The target is phosphatidylserine decarboxylase from Sordariomycetes.

Target sequence: MREFEPTDITRYPTFEDFFTRAHKAGSRPICDADDPSRAVVVADSRVVVFNSVNEAKALWIKGKNFSLANLVMNNDVSDDFKHAAIASFRLSPQDYHRYHSPVQGEVKTYQSLPGDYYQVDPVALQSKVDILTRNRRDYVVIETREFGKVLFAAIGATDVGSVHIYNKYRSAGTKINKGDELGVFQFGGSSIIVAFQYRRIKFDDDLLRLSEQKIQTSVEVGMSLGCATQDLQDRSSPF

Starting minibinder: MYLKKDGLIVEATIHNRPNSDEIPSFILFVDDGKGKEKEYRFTEEDVPLDDILDYIKDVLKEEFGRDVEDLDYDDFYN

The two are predicted to dock like this:
């Protein structure tokens, strides 16, 4: 059942561990699962967060070629994410490579963008070649009540076919629950960019502070990422 | 923090993020590109956040023979 593990592993939990497993789903609990204003980490990864694309450029990408407009290649989408807050998730080849929705909502749009397969590591991200906008990538825009629109971009690195948002999330109107598995990278180091509309999220303070010091944080799917701001009307006014 | 320069790889990652109930720990990985690699584990009690760059320089000099006193915080990537 689990699937071949219960038959192969004789080292199993105590009675209480087994009982807790029956009452609790998954090995990756979703932080505040019933609170749609809580955004969660999308992958087992190393995360950095920035309050804006300009801050991300200063700290993470030292070239001036990165932009959300180049990432999405769609003016309507890029206009929605002007001054966006950014979370970047970097996966190593040995990591669990399935990725999950940070929020609940509904698919607004999906795009698959062909591209190259440059390596995705921090040094490559700082090169003159803007690999985040040149590599093959899939993205969805998720419409939510709490955050407005959320951009989720899965960016491949090496091998052909490494990026795969599942077919059911490619249709506008598809419902997404927080923590739903959206897709998988098949091989190699990979990156995920999640963008939130201007002033629609407050990232957790520890992630912000560490990112400002250029320290990445090891995280697991379902851990807290941030929270929707409580003053949504004032936060939406710049657009 | 991440550095890849002249065959040297240095990566520092925090585990057990500060907003958890567990004590935050840092893992520093160094690979000299010549067959020597080592992982160092420490807490903020051992090496405060503000001292991590100096700690990295000390490790590189004393254990890998790499004099990097001119490294600055801006030479590292996220």
């Amino acid at each position: 059942m689990r699937e071949f593990e219960p038959t192969d592993i004789t080292r199993y939990p105590t009675f209480e561990d087994f009982f807790t497993r029956a009452h609790k789903a998954g090995s990756r609990p979703i932080c505040d699962a019933d609170d749609p204003s809580r955004a969660v980490v999308v992958a087992d990864s190393r995360v950095v967060v920035f309050n804006s694309v300009n801050e991300a450029k200063a700290l993470w990408i030292k070239g001036k070629n990165f932009s959300l407009a180049n990432l999405v290649m769609n003016n309507d989408v890029s206009d929605d994410f002007k001054h966006a807050a950014i979370a970047s998730f970097r996966l190593s080849p040995q990591d669990y490579h399935r990725y999950h929705s940070p929020v609940q909502g509904e698919v607004k749009t999906y795009q698959s963008l062909p591209g190259d397969y440059y390596q995705v590591d921090p040094v490559a991200l700082q090169s003159k070649v803007d690999i985040l906008t040149r590599n093959r990538r899939d993205y969805v825009v998720i419409e939510t009540r709490e955050f407005g629109k959320v951009l989720f971009a899965a960016i491949g690195a090496t091998d052909v076919g490494s990026v795969h948002i599942y077919n059911k999330y490619r249709s506008a109107g598809t419902k997404i629950n927080k923590g739903d598995e959206l897709g998988v990278f098949q091989f190699g180091g990979s990156s995920i960019i999640v963008a939130f509309q201007y002033r629609r999220i407050k990232f957790d303070d520890d992630l912000l502070r560490l990112s400002e010091q250029k320290i990445q944080t090891s995280v697991e799917v379902g851990m807290s990422l941030g929270c929707a701001t409580q003053d949504l009307q004032d936060r939406s006014s710049p657009f | 923090m991440y550095l890849k320069k002249d065959g040297l790889i240095v990566e520092a990652t925090i585990h057990n993020r500060p907003n958890s109930d567990e004590i935050p720990s840092f893992i520093l990985f160094v690979d000299d590109g010549k067959g020597k690699e080592k992982e160092y584990r420490f807490t903020e009690e051992d090496v405060p956040l503000d001292d991590i760059l100096d700690y990295i320089k000390d490790v590189l000099k004393e254990e890998f023979g790499r004099d990097v006193e001119d490294l600055d915080y801006d030479d590292f990537y996220n």

All structures and outcomes here are computed rather than measured, with each effect judged by comparing predicted interfaces.

## Candidate 1: R17Q

The binder mutation R17Q underperforms badly in silico against the starting design, our first template (the best design so far). Binder loop residue R17 forms salt bridges with target D204 and D206, rests against L207 and hydrogen-bonds to the backbone of S224. With glutamine, the model cannot place the binder reliably, perhaps in part because a neutral amide cannot form salt bridges.

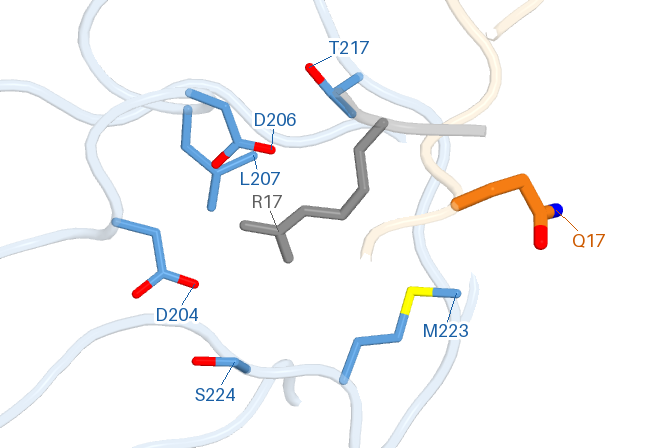
R17Q laid onto the template's pose, with the old side chain gray, the new one orange and target residues, including D204, D206 and S224, blue. Each close-up shows one of several predicted models, with close polar atoms joined by dashes; the text counts only contacts that most of the models share.

## Candidate 2: R17E

The predicted effect of R17E is strongly negative. Arginine's salt bridges give way to a complex with no dependable arrangement. Glutamate could be repelled by the target's two aspartates, although the glutamine result suggests that losing arginine is damaging enough.

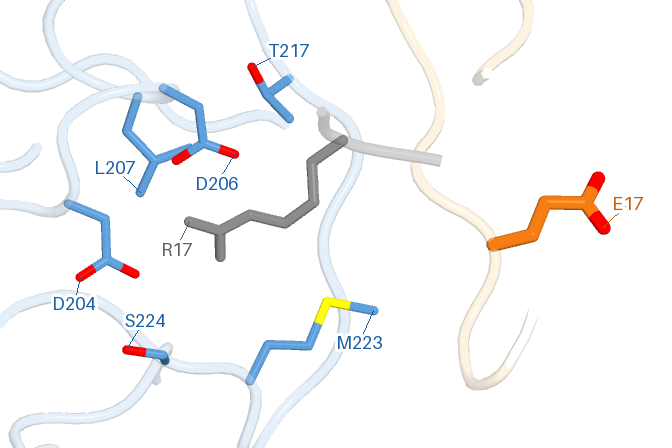
R17E overlaid on the template's pose, beside target D204 and D206.

## Candidate 3: A12V

A12V makes no appreciable difference to the calculation and is not kept. In the binder's second strand, alanine grazes target Q216, while valine grazes both I215 and Q216. Binder Y73 gains a backbone hydrogen bond to target K214, but binder T13 and P18 lose contacts, so the changes may cancel.

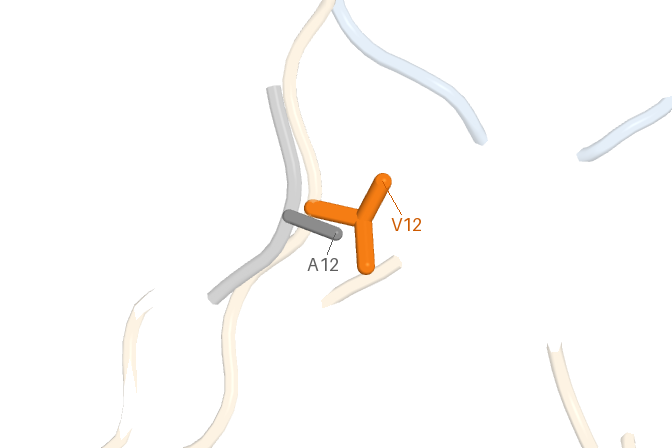
A12V, with no target residue near enough to draw.

## Candidate 4: R17K

With R17K, the design is far less likely to bind, by the model. Lysine keeps the positive charge, yet no trustworthy pose emerges. Charge alone therefore seems insufficient: arginine's flat guanidinium group, with its several hydrogen-bond donors, may be needed to engage both target aspartates and the S224 backbone at once.

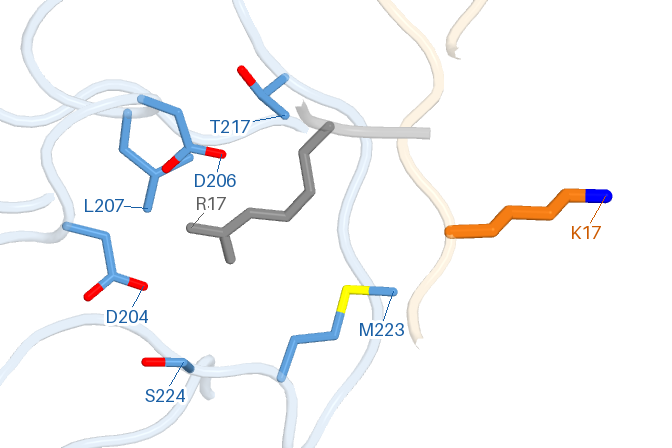
R17K placed on the template's pose, near target D204, D206 and S224.

## Candidate 5: R17L

R17L is heavily disfavored by the calculation. Leucine could in principle replace arginine's contact with target L207, but it offers none of the polar interactions, and the binder's placement is again uncertain. The starting design remains the template.

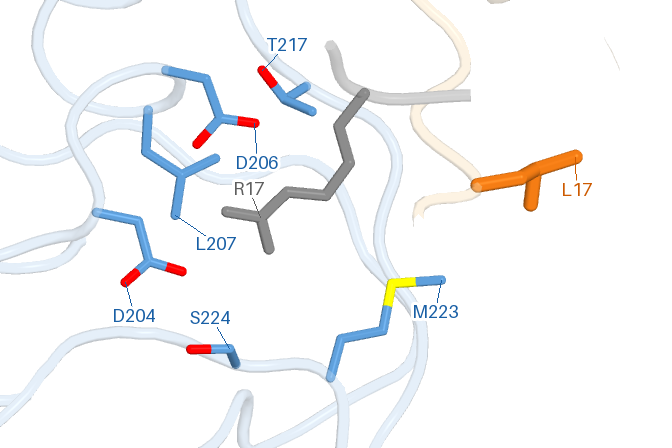
R17L superimposed on the template's pose, with target D204, D206 and L207.

## Candidate 6: I14A

I14A outperforms the template in silico and is carried forward. Isoleucine, in the second strand, touches target L210, I215 and T217. Alanine gives up I215 but keeps the other two, along with the backbone hydrogen bonds to target Q216 and S218.

The binder also shifts: its F26 meets target L210, and its E44 and L49 reach target R209, while some contacts go, including the salt bridge from binder E11 to target R46. A smaller side chain plausibly lets the binder settle against the target helix bearing R209 and L210.

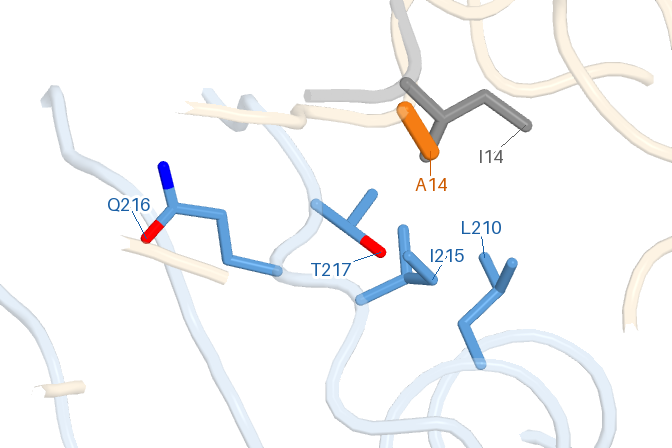
I14A among target L210, I215, Q216 and T217.

## Candidate 7: V47I

The predicted effect of V47I is neutral, so the template stands. Neither side chain at this binder loop position makes lasting contact with the target, which probably leaves the extra carbon with nothing to contribute.

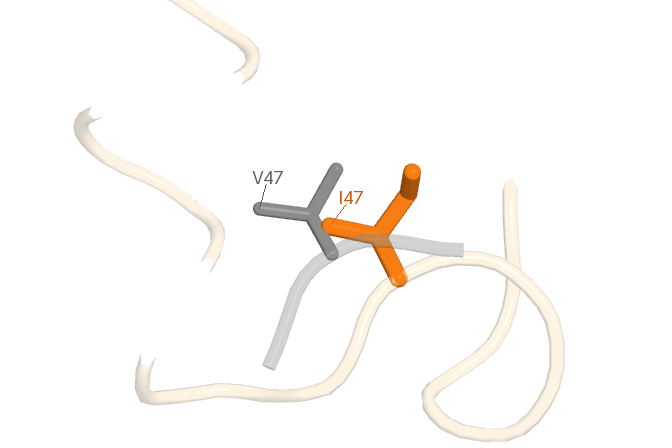
V47I, with no target residue within drawing range.

## Candidate 8: A12V

A12V, now added to I14A, is favored by the calculation and joins the template. Both alanine and valine only brush target I215 and Q216, so direct contact does not explain the gain. Elsewhere, binder L49 picks up target L210 and binder N78 picks up target K214. Valine suits β-strands and may steady the shifted pose. Since it was neutral in the starting design, its value appears to depend on the background.

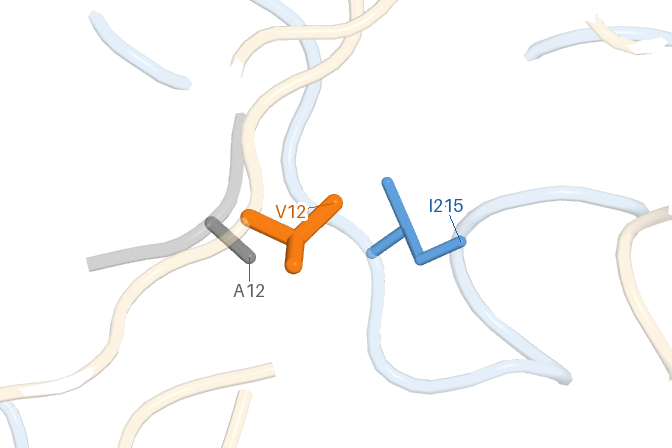
A12V next to target I215.

## Candidate 9: Y77F

Y77F performs on a par with the template in silico and is set aside. Near the binder's C-terminus, tyrosine lies against target K62 and Q126, whereas phenylalanine lies against P122 and Q126. Binder N78 also loses target W60. The hydroxyl appears dispensable when the ring is retained.

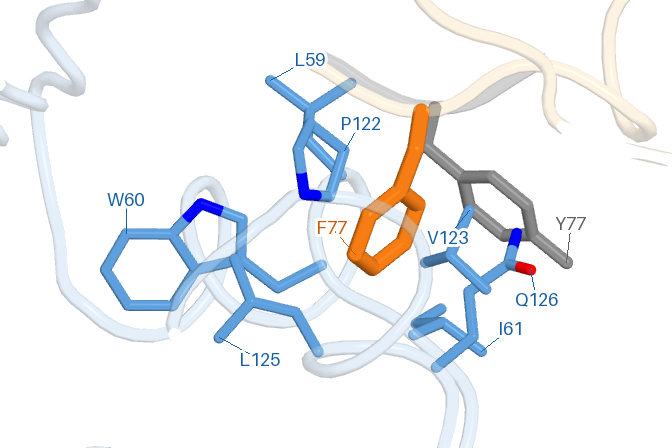
Y77F with target W60, P122, V123 and Q126.

## Candidate 10: N78E

N78E leaves the design about as likely to bind, by the model, and is not adopted. The binder's terminal asparagine touches target V48, W60 and K214 and hydrogen-bonds to the L59 backbone; glutamate retains only W60. Binder Y2 and K4 also lose their contacts at target P122 and V123, while binder T13 gains target R46. These contacts at the chain ends may count for little.

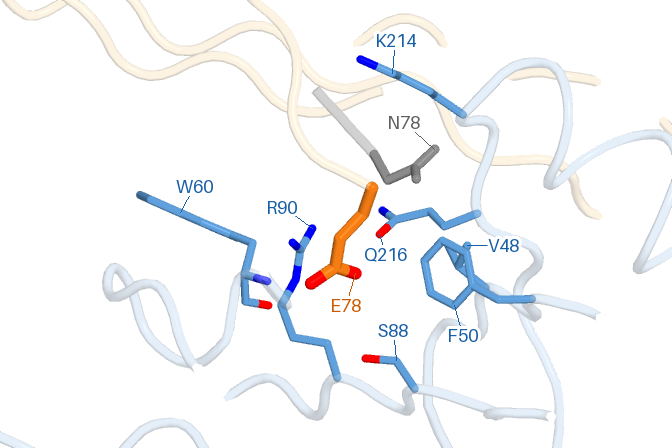
N78E near target V48, W60 and K214.

## Candidate 11: R17L

On the I14A+A12V template, R17L has a negative predicted effect and is dropped. Arginine's salt bridges, packing and hydrogen bond are replaced by a glancing contact with target M223. Binder E11 and T13 also lose their hydrogen bonds to target Q216, suggesting that arginine helps hold the neighboring strand in place.

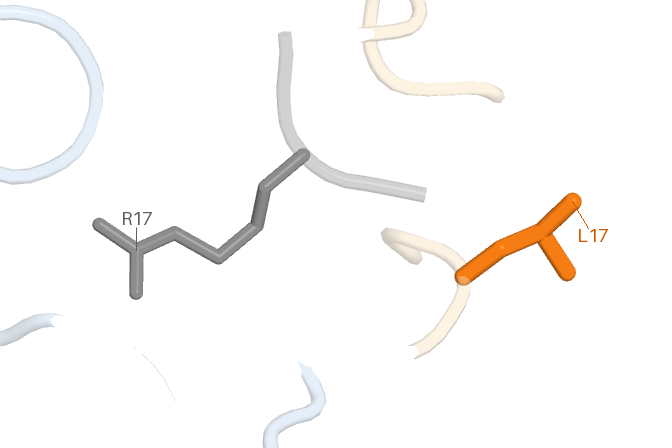
R17L with the old binder laid onto the new pose and no target residue close enough to show.

## Candidate 12: L49A

The calculation is indifferent to L49A, and leucine stays. In the binder's first helix, leucine contacts target L210, while alanine contacts Q213 instead. Binder N16 gains a hydrogen bond to target D206, and binder R17 and P18 reach target M223, possibly offsetting contacts lost by binder Y2 and K4.

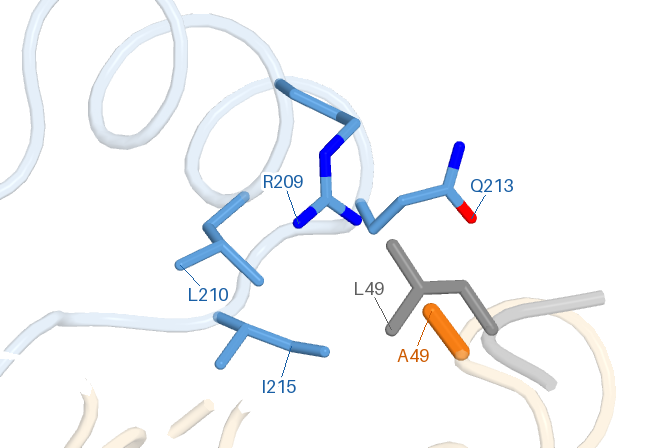
L49A beside target R209, L210, Q213 and I215.

## Candidate 13: E44D

E44D ties with the template in silico and is not retained. The binder's loop glutamate forms a salt bridge with target R209, but aspartate, one carbon shorter, finds no stable partner. That bridge seems to add little, as is common for charge pairs that compete with water.

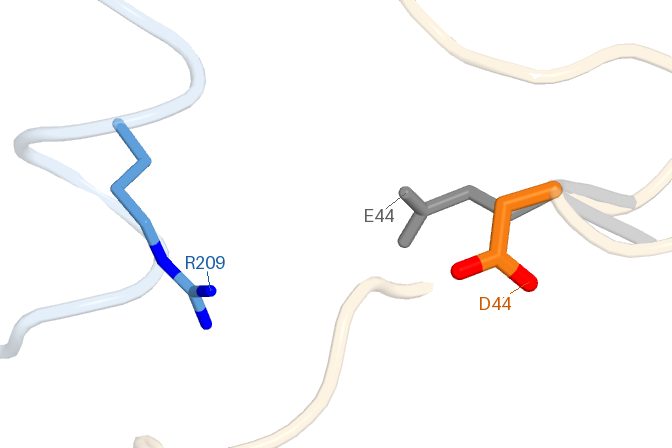
E44D and target R209.

## Candidate 14: R17N

By the model, R17N makes the design less likely to bind, so arginine stays. Short, neutral asparagine keeps none of arginine's target contacts. As with leucine, binder E11 and T13 lose their hydrogen bonds to target Q216, and new contacts from binder P18 and N78 apparently do not compensate.

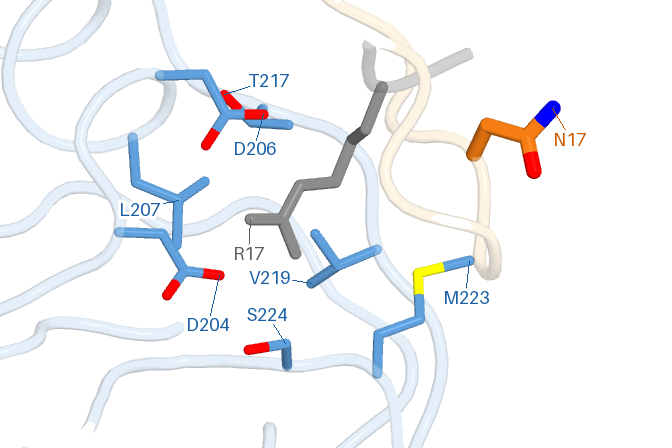
R17N with target D204, D206, L207 and M223.

## Candidate 15: T13H

T13H is disfavored by the calculation and discarded. Threonine, in the second strand, hydrogen-bonds to target Q216 and sits against Q216 and S218. Histidine leans on target R46 instead, and binder E11 and H15 lose their own contacts with target Q216 and S218, respectively. The bulkier ring probably fits poorly where binder and target backbones pair.

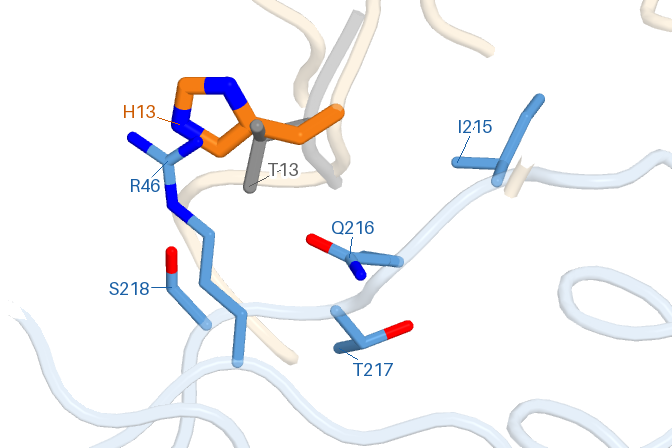
T13H among target R46, Q216 and S218.

## Candidate 16: N16F

The predicted effect of N16F is positive, and it enters the template. Asparagine in this binder loop has no persistent target contact, whereas phenylalanine nestles against target D206, L210 and T217. Its neighbors change partners too: binder P18 gains target L207 and V219, and binder R17 gains target M223 while losing both salt bridges.

Covering this largely nonpolar patch seems to outweigh the lost charge pairs. Interactions that look essential in one template can thus be traded away in another.

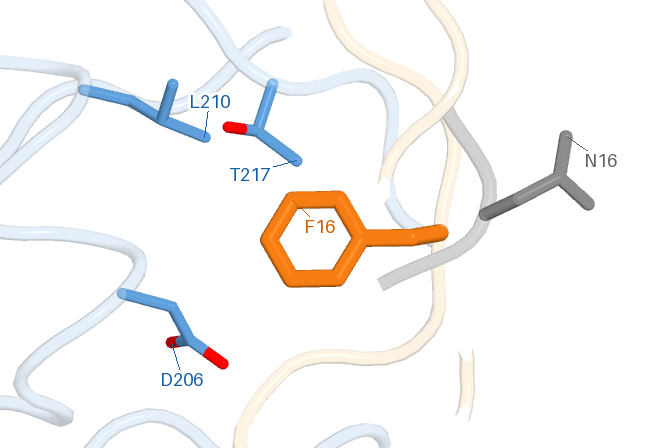
N16F against target D206, L210 and T217.

## Candidate 17: F26L

F26L is neither favored nor disfavored by the calculation, and the template is unchanged. Phenylalanine in the binder's third strand presses on target L210 and I215, which leucine only skims. Binder V12 and A14 gain contacts with target I215 and L210, respectively, perhaps making up for the smaller side chain.

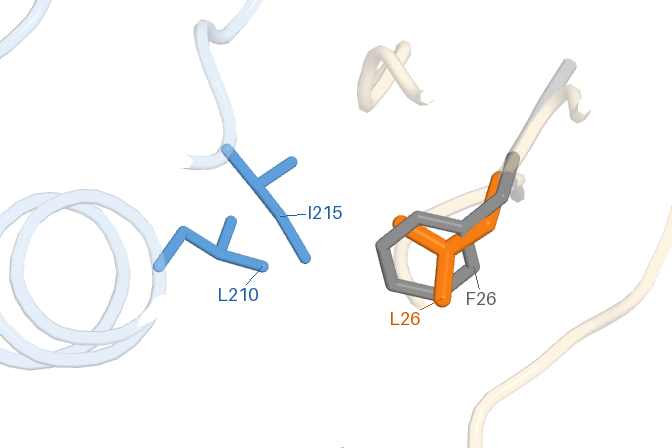
F26L facing target L210 and I215.

## Candidate 18: L49D

L49D underperforms in silico and is not kept. Leucine's contact with target L210 disappears, and aspartate makes no consistent contact of its own. The binder shifts, its D50 and I52 forming backbone hydrogen bonds to target Q213 while its F76, Y77 and N78 lose contacts. Since alanine was tolerated here on an earlier template, a charge beside a nonpolar patch is a likelier cause than lost bulk.

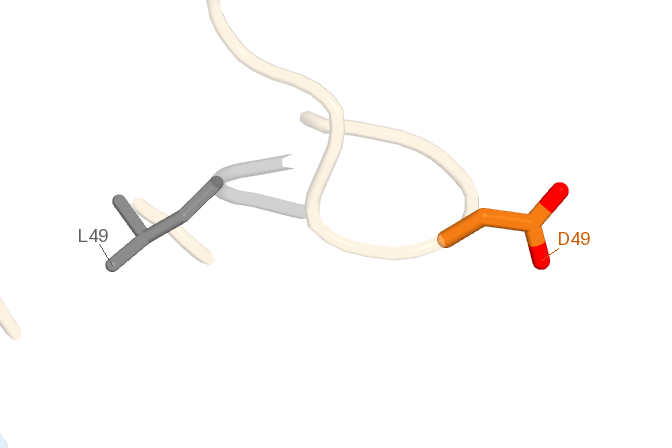
L49D with the old binder overlaid on the new pose and no target residue near enough to appear.

## The resulting design

The best design is candidate 16, carrying A12V+I14A+N16F. It far outperforms the starting design in silico, and its interface is predicted with confidence.

Final sequence: MYLKKDGLIVEVTAHFRPNSDEIPSFILFVDDGKGKEKEYRFTEEDVPLDDILDYIKDVLKEEFGRDVEDLDYDDFYN

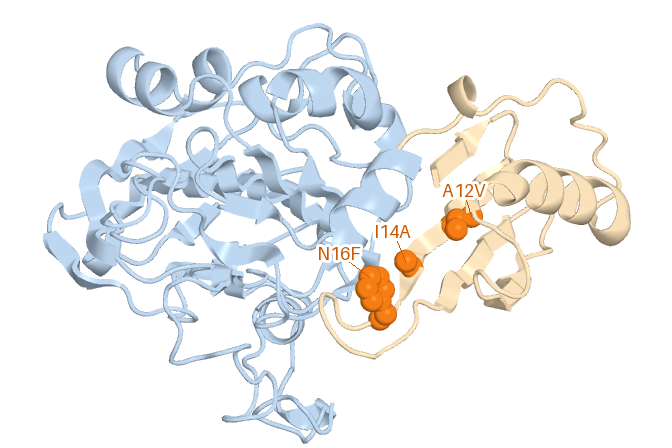
The whole final complex, with the target pale blue, the binder pale orange and the side chains of A12V+I14A+N16F as orange spheres.

## What the target wants

The predictions favor a binder strand whose backbone pairs with target Q216 and S218. Along it, they prefer small alanine to isoleucine at position 14, compact, hydrogen-bonding threonine to histidine at 13 and, once A14 is present, valine at 12.

They also favor nonpolar cover for target L207, L210, I215 and T217, supplied by an aromatic ring at binder position 16 together with P18, F26 and L49. Smaller nonpolar residues are tolerated at 26 and 49, but aspartate at 49 is best avoided. The binder's E44 salt bridge, Y77 hydroxyl and N78 amide appear to matter little.

At binder position 17, the predictions favor keeping arginine. Every replacement tried is disfavored, even lysine, although all were tested before F16 arrived and the salt bridges to target D204 and D206 gave way to packing.